Researcher: An arginine ringed by the binder's acidic side chains marks this site on a MaoC-like domain-containing protein from a Betaproteobacteria bacterium.

The target sequence is: MNAELAAASLGTEFRGRPRKLTHARALALSGGPFDLPVWPEKNLHTDRDAAREAGLAEIVVSGTQWVGYTVGLLVELCGPAWFAHGEIEHRITRSVPIDETLMPVATLAARESVPSGVRVVFSVRCENGAGEQVLVGKASCLLPVGSER

The starting minibinder, 86 residues long, is: MLFDKDHFRLKPEDRNDASVFLVTLSQVQDYLEGDISPEELINAVRALKKAYGNRKLFKKIAKRIVRIIPDDDLRKELIEILTKED

Here is the predicted structure of the unmutated complex.
């Protein structure tokens, strides 16, 4: 368990790294396997002409990209216990054009001592530069004895 | 929500594989943007490999993610970490 989480009161916000969603980041997720004969694949997440044909002014970033940023924050807070006991439900609530900056946020909503350790519950969101939510959700993790310290 | 549709199964291991893939991808992207150093990326990938023992997933990650890294020595080291059997 992260030391800041161990000391935190309910309602504490944990903010992850802000990330600008550059074309390089979009290609890394949405460009397909790099060993394809034609890499990157052209689609609405990688190619402006393909986005225009779909009726968009710009490339839009796949929502799974900032799901990764949100889960990365939860791994940072919960440590290895996340991979054994972590759970998340989420919704993507806005599209995000390329070059937007996003920041994941986890708010500590509950903490419960149980015989096997501590269960923590977060509300999660991801925000754009205007403070609008592009992801909302809820996550929980059992932190076994010895990890809550 | 990742598990709203019938073709997205609710098995914990399937959800955890997607999480590991996306977290590793985020770290590679952070390196490509200069947000973390090569040493930080190596350490993060090594820690993730130790924390999550799924050889098929890490071979898939190696094929898809770390081969976009232009530095040949770093790329080879990351592939070795991800594909080495324990």
């Amino acid at each position: 368990m992260n030391a800041e989480l161990a000391a935190a009161s309910l309602g504490t916000e944990f903010r992850g790294r802000p990330r600008k969603l550059t074309h390089a980041r979009a290609l890394a997720l949405s460009g397909g396997p790099f060993d394809l004969p034609v890499w990157p694949e052209k689609n609405l997440h990688t190619d402006r002409d393909a986005a225009r044909e779909a009726g968009l002014a710009e490339i839009v970033v796949s929502g799974t990209q900032w799901v990764g940023y949100t889960v990365g924050l939860l791994v940072e807070l919960c440590g290895p216990a996340w991979f054994a006991h972590g759970e998340i439900e989420h919704r993507i609530t806005r599209s995000v054009p390329i070059d937007e900056t996003l920041m994941p946020v986890a708010t500590l909503a509950a903490r419960e001592s149980v015989p096997s350790g501590v269960r923590v519950v977060f509300s999660v969101r991801c925000e754009n530069g205007a403070g609008e939510q592009v992801l909302v959700g809820k996550a929980s993790c059992l932190l076994p004895v010895g990890s809550e310290r | 929500m990742l598990f709203d549709k019938d073709h997205f199964r609710l098995k914990p291991e399937d959800r955890n594989d997607a999480s590991v893939f996306l977290v590793t991808l985020s770290q590679v992207q952070d390196y490509l943007e200069g947000d973390i150093s090569p040493e930080e990326l190596i350490n993060a990938v090594r820690a993730l490999k130790k924390a999550y023992g799924n050889r098929k997933l890490f071979k898939k990650i190696a094929k898809r993610i770390v081969r976009i890294i232009p530095d040949d020595d770093l790329r080879k080291e990351l592939i070795e970490i991800l594909t080495k059997e324990d």

How do they meet?

Modeller: Every structure and binding outcome here is a computed prediction, with nothing measured. That arginine is the target's R25, approached by the binder's Q29, D30 and E33 on helix 1 and D35 in the following loop. Earlier in helix 1, V20, L22 and V23 cover a largely nonpolar target surface that includes V67, V71 and F83. Helix 2 also reaches F83, while helix 3 meets the target's F34 and W39.

Researcher: Does Q29E, in helix 1, improve binding to the target?

Modeller: Yes, predicted binding improves. The glutamine hydrogen-bonds to the target's Y69 and the backbone of R25. Glutamate keeps the Y69 bond, adds one to target Q65 and forms a salt bridge with R25. A negative charge of nearly the same shape probably suits this arginine better. Q29E enters the working design, the best so far, against which each new variant is compared.

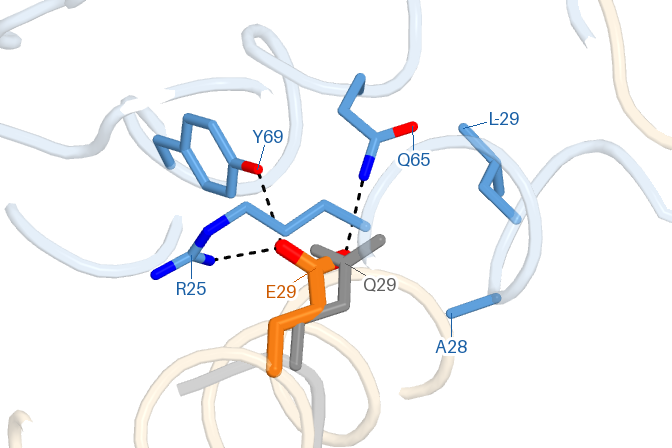
Q29E, with the old side chain in gray, the new one in orange and target residues including R25, Q65 and Y69 in blue. Only one of the repeated predictions is pictured each time, with dashes for its possible hydrogen bonds; the description keeps to bonds found in a majority of the models.

Researcher: Is the Y52V variant, changed in helix 2, a stronger or weaker binder than the working design?

Modeller: A stronger one, as modelled. Both side chains rest against the target's F83, but with valine the binder shifts. Its S19 now hydrogen-bonds to target W82 and touches F83, while its V23 leaves target G72 and its A51 leaves F83. The smaller side chain may let helix 1 settle more favorably. Y52V is kept.

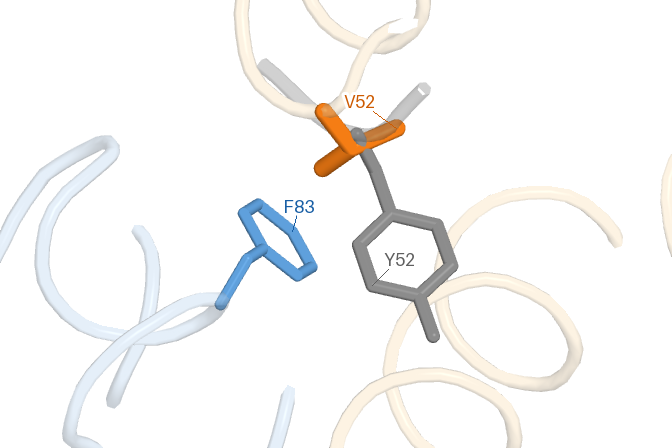
Y52V beside the target's F83.

Researcher: Would you expect D30H/R67D to loosen the binder's hold?

Modeller: Yes, the predicted hold loosens drastically, and the binder can no longer be placed reliably. In the working design, D30 on helix 1 forms salt bridges with the target's R19 and R25, and R67 on helix 3 lies against target F34 and bonds to its backbone. Removing the acid or reversing the arginine's charge could each be damaging, but their effects aren't separated. Both are discarded.

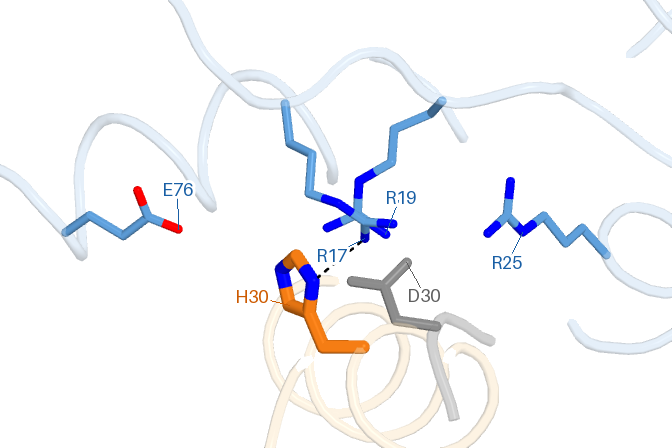
D30H with the target's R17, R19, R25 and E76.

Researcher: Does D35E, in the loop after helix 1, represent an improvement?

Modeller: No, computed binding is neither better nor worse. The longer acid keeps the salt bridge to the target's R25 and also reaches R17. Exposed ion pairs compete with water, which may explain why the addition brings so little. Aspartate stays.

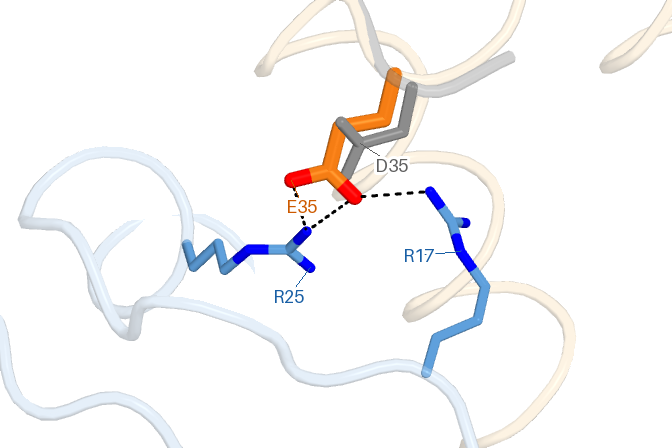
D35E near the target's R17 and R25.

Researcher: How would you describe the impact of K5L?

Modeller: Negligible, the prediction suggests. The binder's placement changes, but neither lysine nor leucine at this position in the N-terminal loop keeps a lasting contact with the target. K5 remains.

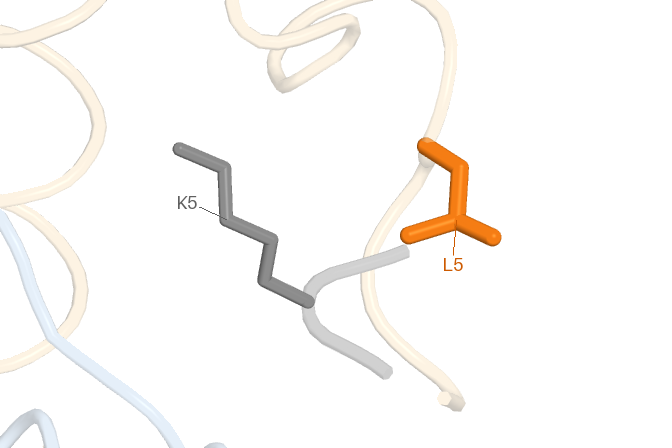
K5L, with the old binder overlaid on the new pose and no target residue near enough to draw.

Researcher: Does the R15E variant outperform the working design?

Modeller: No, they are predicted to perform alike. The helix 1 arginine pairs with the target's E87, whereas glutamate only grazes I88. As the binder moves, its H7 meets target E41 and its R64 loses a bond to the backbone of target L29. The E87 salt bridge seems dispensable, or the rearrangement compensates. R15E is left out.

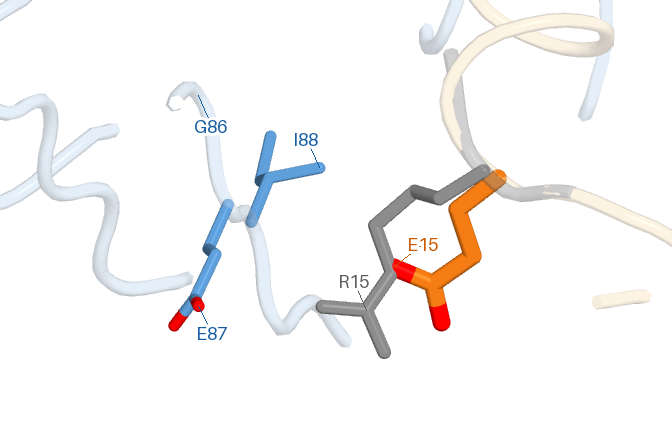
R15E alongside the target's G86, E87 and I88.

Researcher: Does D35E/R67K improve binding?

Modeller: No, it is roughly neutral in the model. The binder's E35 again reaches the target's R17 and R25. Lysine at 67 still leans on target F34 but lacks arginine's hydrogen bond to that backbone, so the bond appears unnecessary, at least alongside E35. Neither is adopted.

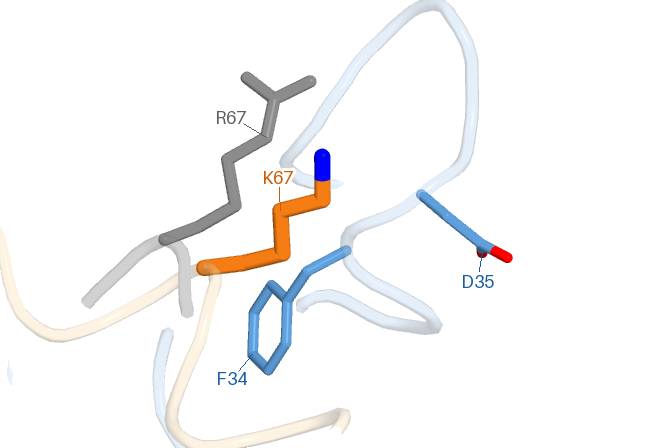
R67K next to the target's F34 and D35.

Researcher: Which describes the L25M variant, a stronger binder or a weaker one?

Modeller: Neither; its predicted binding is equivalent. On helix 1, methionine covers the target's A28 and L29 just as leucine does, so either nonpolar chain seems adequate. New contacts elsewhere, including binder F21 with target L29 and binder K63 with target P33, bring no evident benefit. Leucine stays.

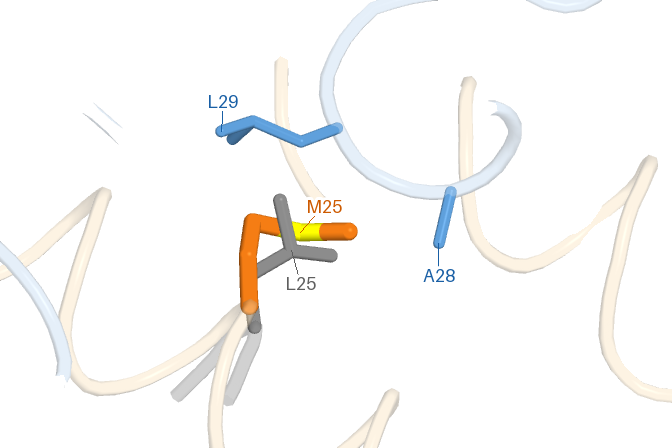
L25M with the target's A28 and L29.

Researcher: Would you expect E29Q to loosen the hold?

Modeller: Yes, the modelled hold loosens. Restoring glutamine preserves the hydrogen bond to the target's Q65, but gives up the R25 salt bridge and the Y69 bond. The binder's R64 also loses its bond to the backbone of target L29. Glutamine's bond to the R25 backbone apparently cannot make up for this, which supports the case for a charge here. E29 stays.

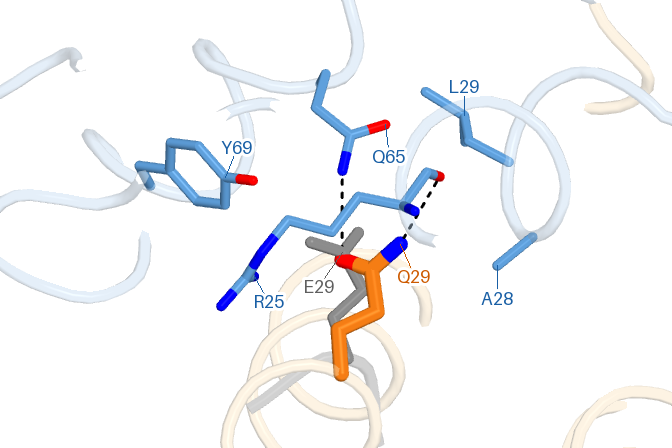
E29Q among the target's R25, A28, L29, Q65 and Y69.

Researcher: Is D4R an improvement?

Modeller: No, binding is predicted to stay level. The charge reversal falls in the N-terminal loop, where neither side chain steadily engages the target. The binder's F8 picks up a contact with target T64, to no apparent effect. D4 is retained.

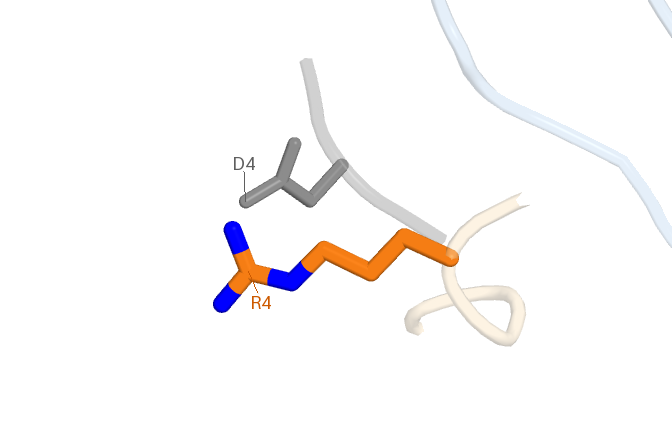
D4R, with the old binder superimposed on the new pose and no target residue within drawing range.

Researcher: What impact does S19D/S26T have on binding?

Modeller: Most likely a positive one, according to the prediction. Both sit on helix 1. Like serine, the binder's D19 hydrogen-bonds to the target's W82, but it lies against V71 instead of F83. The binder's T26 keeps the contact with target Y69 and adds one with target R19, while binder L25 leaves target A28 and L29.

Carboxylates are good hydrogen-bond acceptors, and threonine's extra methyl may fill a small gap. Either could explain the gain, so both enter the working design without individual credit.

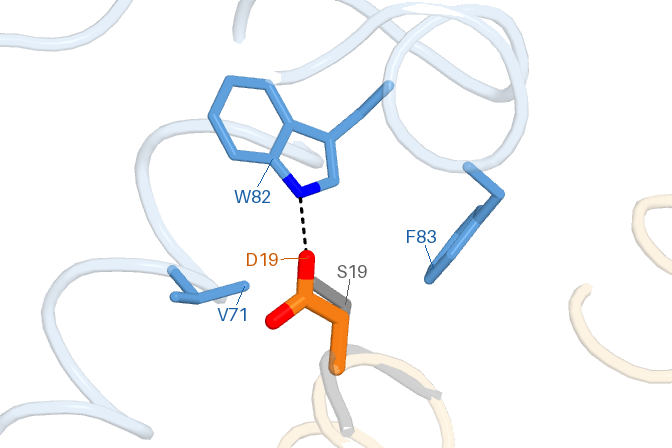
S19D with the target's V71, W82 and F83.

Researcher: Does the I69V variant outperform this working design?

Modeller: No, their computed binding is alike. Position 69 lies in the loop after helix 3, and neither isoleucine nor the smaller valine has a persistent target partner. The binder's L25 regains contact with target L29 without a clear benefit. I69 stays.

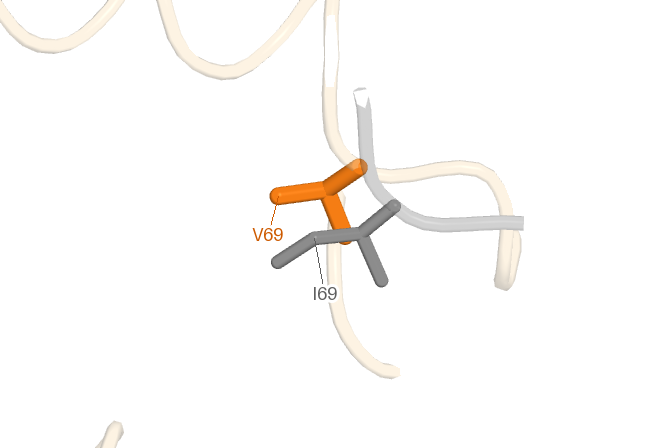
I69V, with no target residue close enough to show.

Researcher: Does D35E/P70K improve binding?

Modeller: No, the predicted effect is about neutral. Glutamate once more adds the target's R17 to its pairing with R25, while loop position 70 makes no stable contact as proline or lysine. The binder shifts, and its L25 touches target L29. Neither substitution is carried forward.

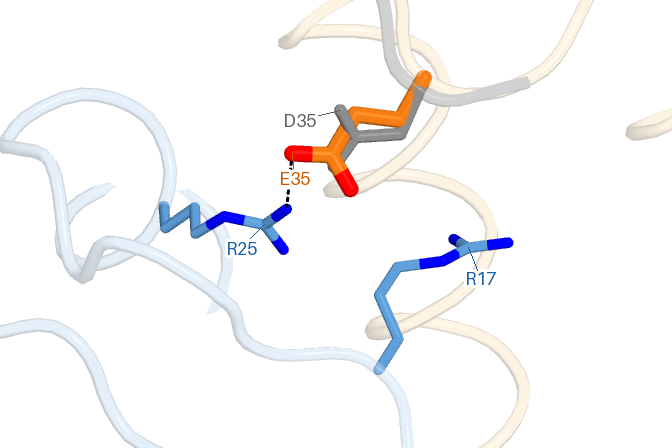
D35E from this pair, with the target's R17 and R25.

Researcher: Does A51M make a stronger binder or a weaker one?

Modeller: Neither; it is expected to bind equivalently. Alanine on helix 2 touches the target's P80, and methionine extends to F83 as well, with binder L25 again meeting target L29. The cost of ordering a flexible chain may offset the extra packing. Alanine remains.

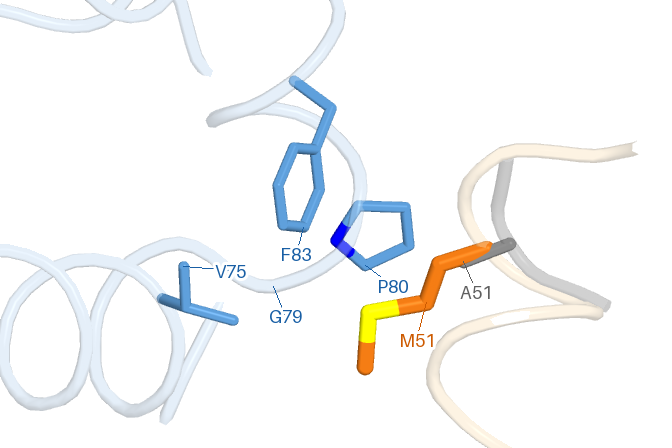
A51M near the target's V75, G79, P80 and F83.

Researcher: Would L2V loosen the hold?

Modeller: No, the predicted hold is unchanged. In the N-terminal loop, leucine only brushes the target's L44, and valine has no regular contact, so there is probably little to lose. The binder's N16 also stops packing against target F83. L2 stays.

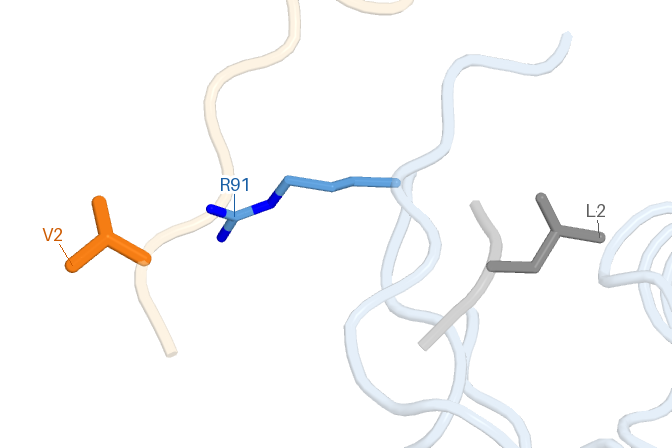
L2V and the target's R91, with the old binder overlaid on the new pose.

Researcher: Does F8H/V23G represent an improvement?

Modeller: No, it is a predicted regression. The binder's V23 sits against the target's V71, and glycine loses that contact. In the loop, F8 has no steady partner, whereas histidine bonds to the backbone of target H90. The binder repositions, with new contacts that include its F3 with target T64 and its H7 with H90.

Glycine removes nonpolar surface and tends to destabilize helices, making V23G a plausible cause, though it is never seen alone. Both are dropped.

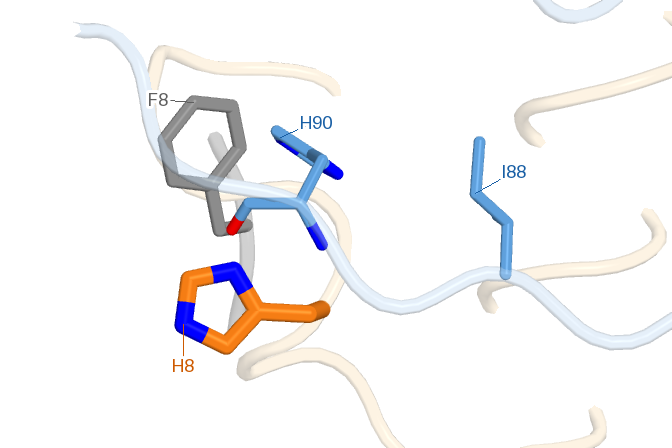
F8H with the target's I88 and H90, the old binder laid over the new pose.

Researcher: How would you describe the impact of E33L/L48V?

Modeller: Most likely negative, as computed. On helix 1, E33 hydrogen-bonds to the target's T22 and lies against both T22 and R25; leucine keeps only the R25 contact. On helix 2, shortening L48 to valine loses target F83. The binder's E29 also stops packing against target Y69, although its F8 and L25 gain contacts. The missing polar bond, the missing nonpolar reach or both could be responsible. Neither substitution is kept.

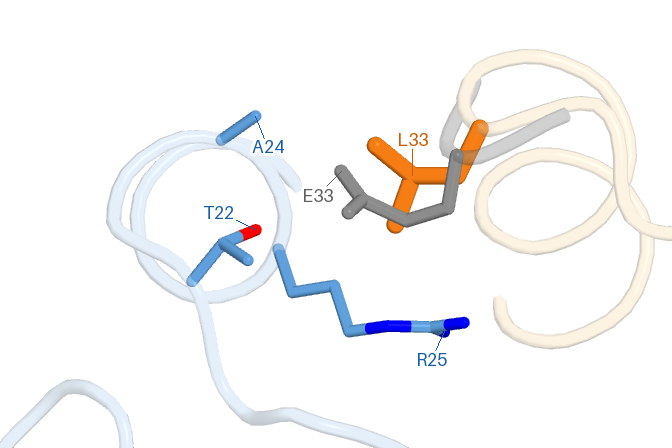
E33L beside the target's T22, A24 and R25.

Researcher: Does the T26F variant outperform the working design?

Modeller: No, it is predicted to underperform. Threonine fits against the target's R19 and Y69, while phenylalanine leaves R19 and spreads over Q65, G68 and Y69. The binder's L25 and E29 gain contacts around target A28, but packing is lost between its V23 and target V71, its E29 and target Y69, and its R67 and target W39. A site that accepts serine and threonine may be too tight to take a ring without disturbing the neighbors. T26 stays.

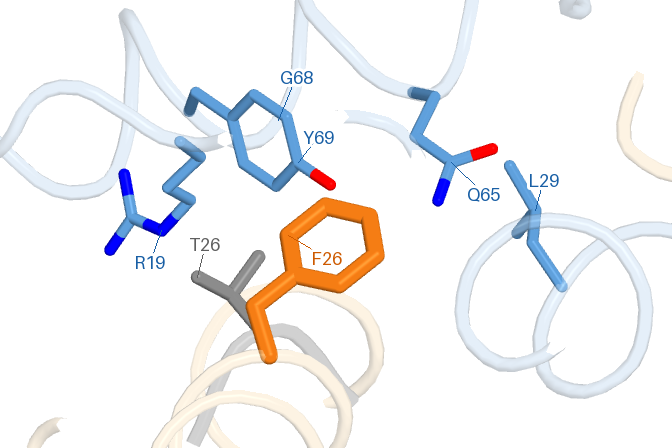
T26F among the target's R19, L29, Q65, G68 and Y69.

Researcher: Does L2A improve binding?

Modeller: No, modelled binding is about the same. Like valine, alanine gives up the faint touch on the target's L44, again suggesting that this loop side chain matters little. The binder's E29 loses its packing against target Y69 here too, without evident cost. L2 is retained.

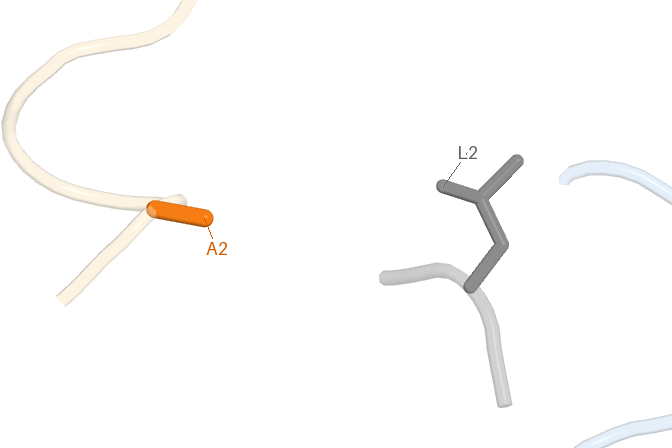
L2A, with the old binder superimposed on the new pose and no target residue near enough to appear.

Researcher: Which design comes out best overall?

Modeller: The one carrying S19D/S26T/Q29E/Y52V. It is predicted to bind far better than the start, and its interface is modelled with confidence.

Its sequence is: MLFDKDHFRLKPEDRNDADVFLVTLTQVEDYLEGDISPEELINAVRALKKAVGNRKLFKKIAKRIVRIIPDDDLRKELIEILTKED

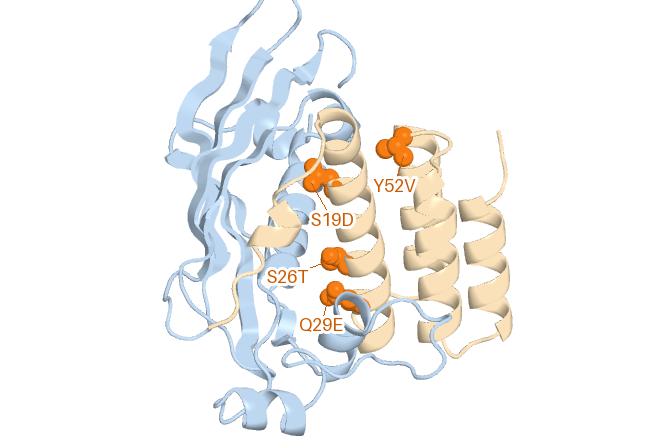
The whole final complex, with the target pale blue, the binder pale orange and side chains that differ from the start as orange spheres.

Researcher: What does this target want from a binder?

Modeller: The predictions favor acids facing the target's R17, R19 and R25. Glutamate at binder position 29 has the clearest support, since adding its charge helps and removing it hurts. The binder's D30 pairs with these arginines, its E33 bonds to target T22, and either acid serves at position 35.

Around the target's V71 and F83, they favor moderately sized nonpolar side chains: the binder's V20, V23 and L48, with valine preferred to tyrosine at 52. Aspartate at 19, bonding to target W82, and a compact threonine at 26 are favored as a pair. On helix 3, arginine or lysine at 67 can cover target F34, while I68 meets target A28 and W39.

They argue against phenylalanine at 26 and against D30H/R67D, F8H/V23G and E33L/L48V, though blame within each pair is unresolved. Substitutions at loop positions with little target contact leave predicted binding much the same, and an added contact alone is no assurance of a gain.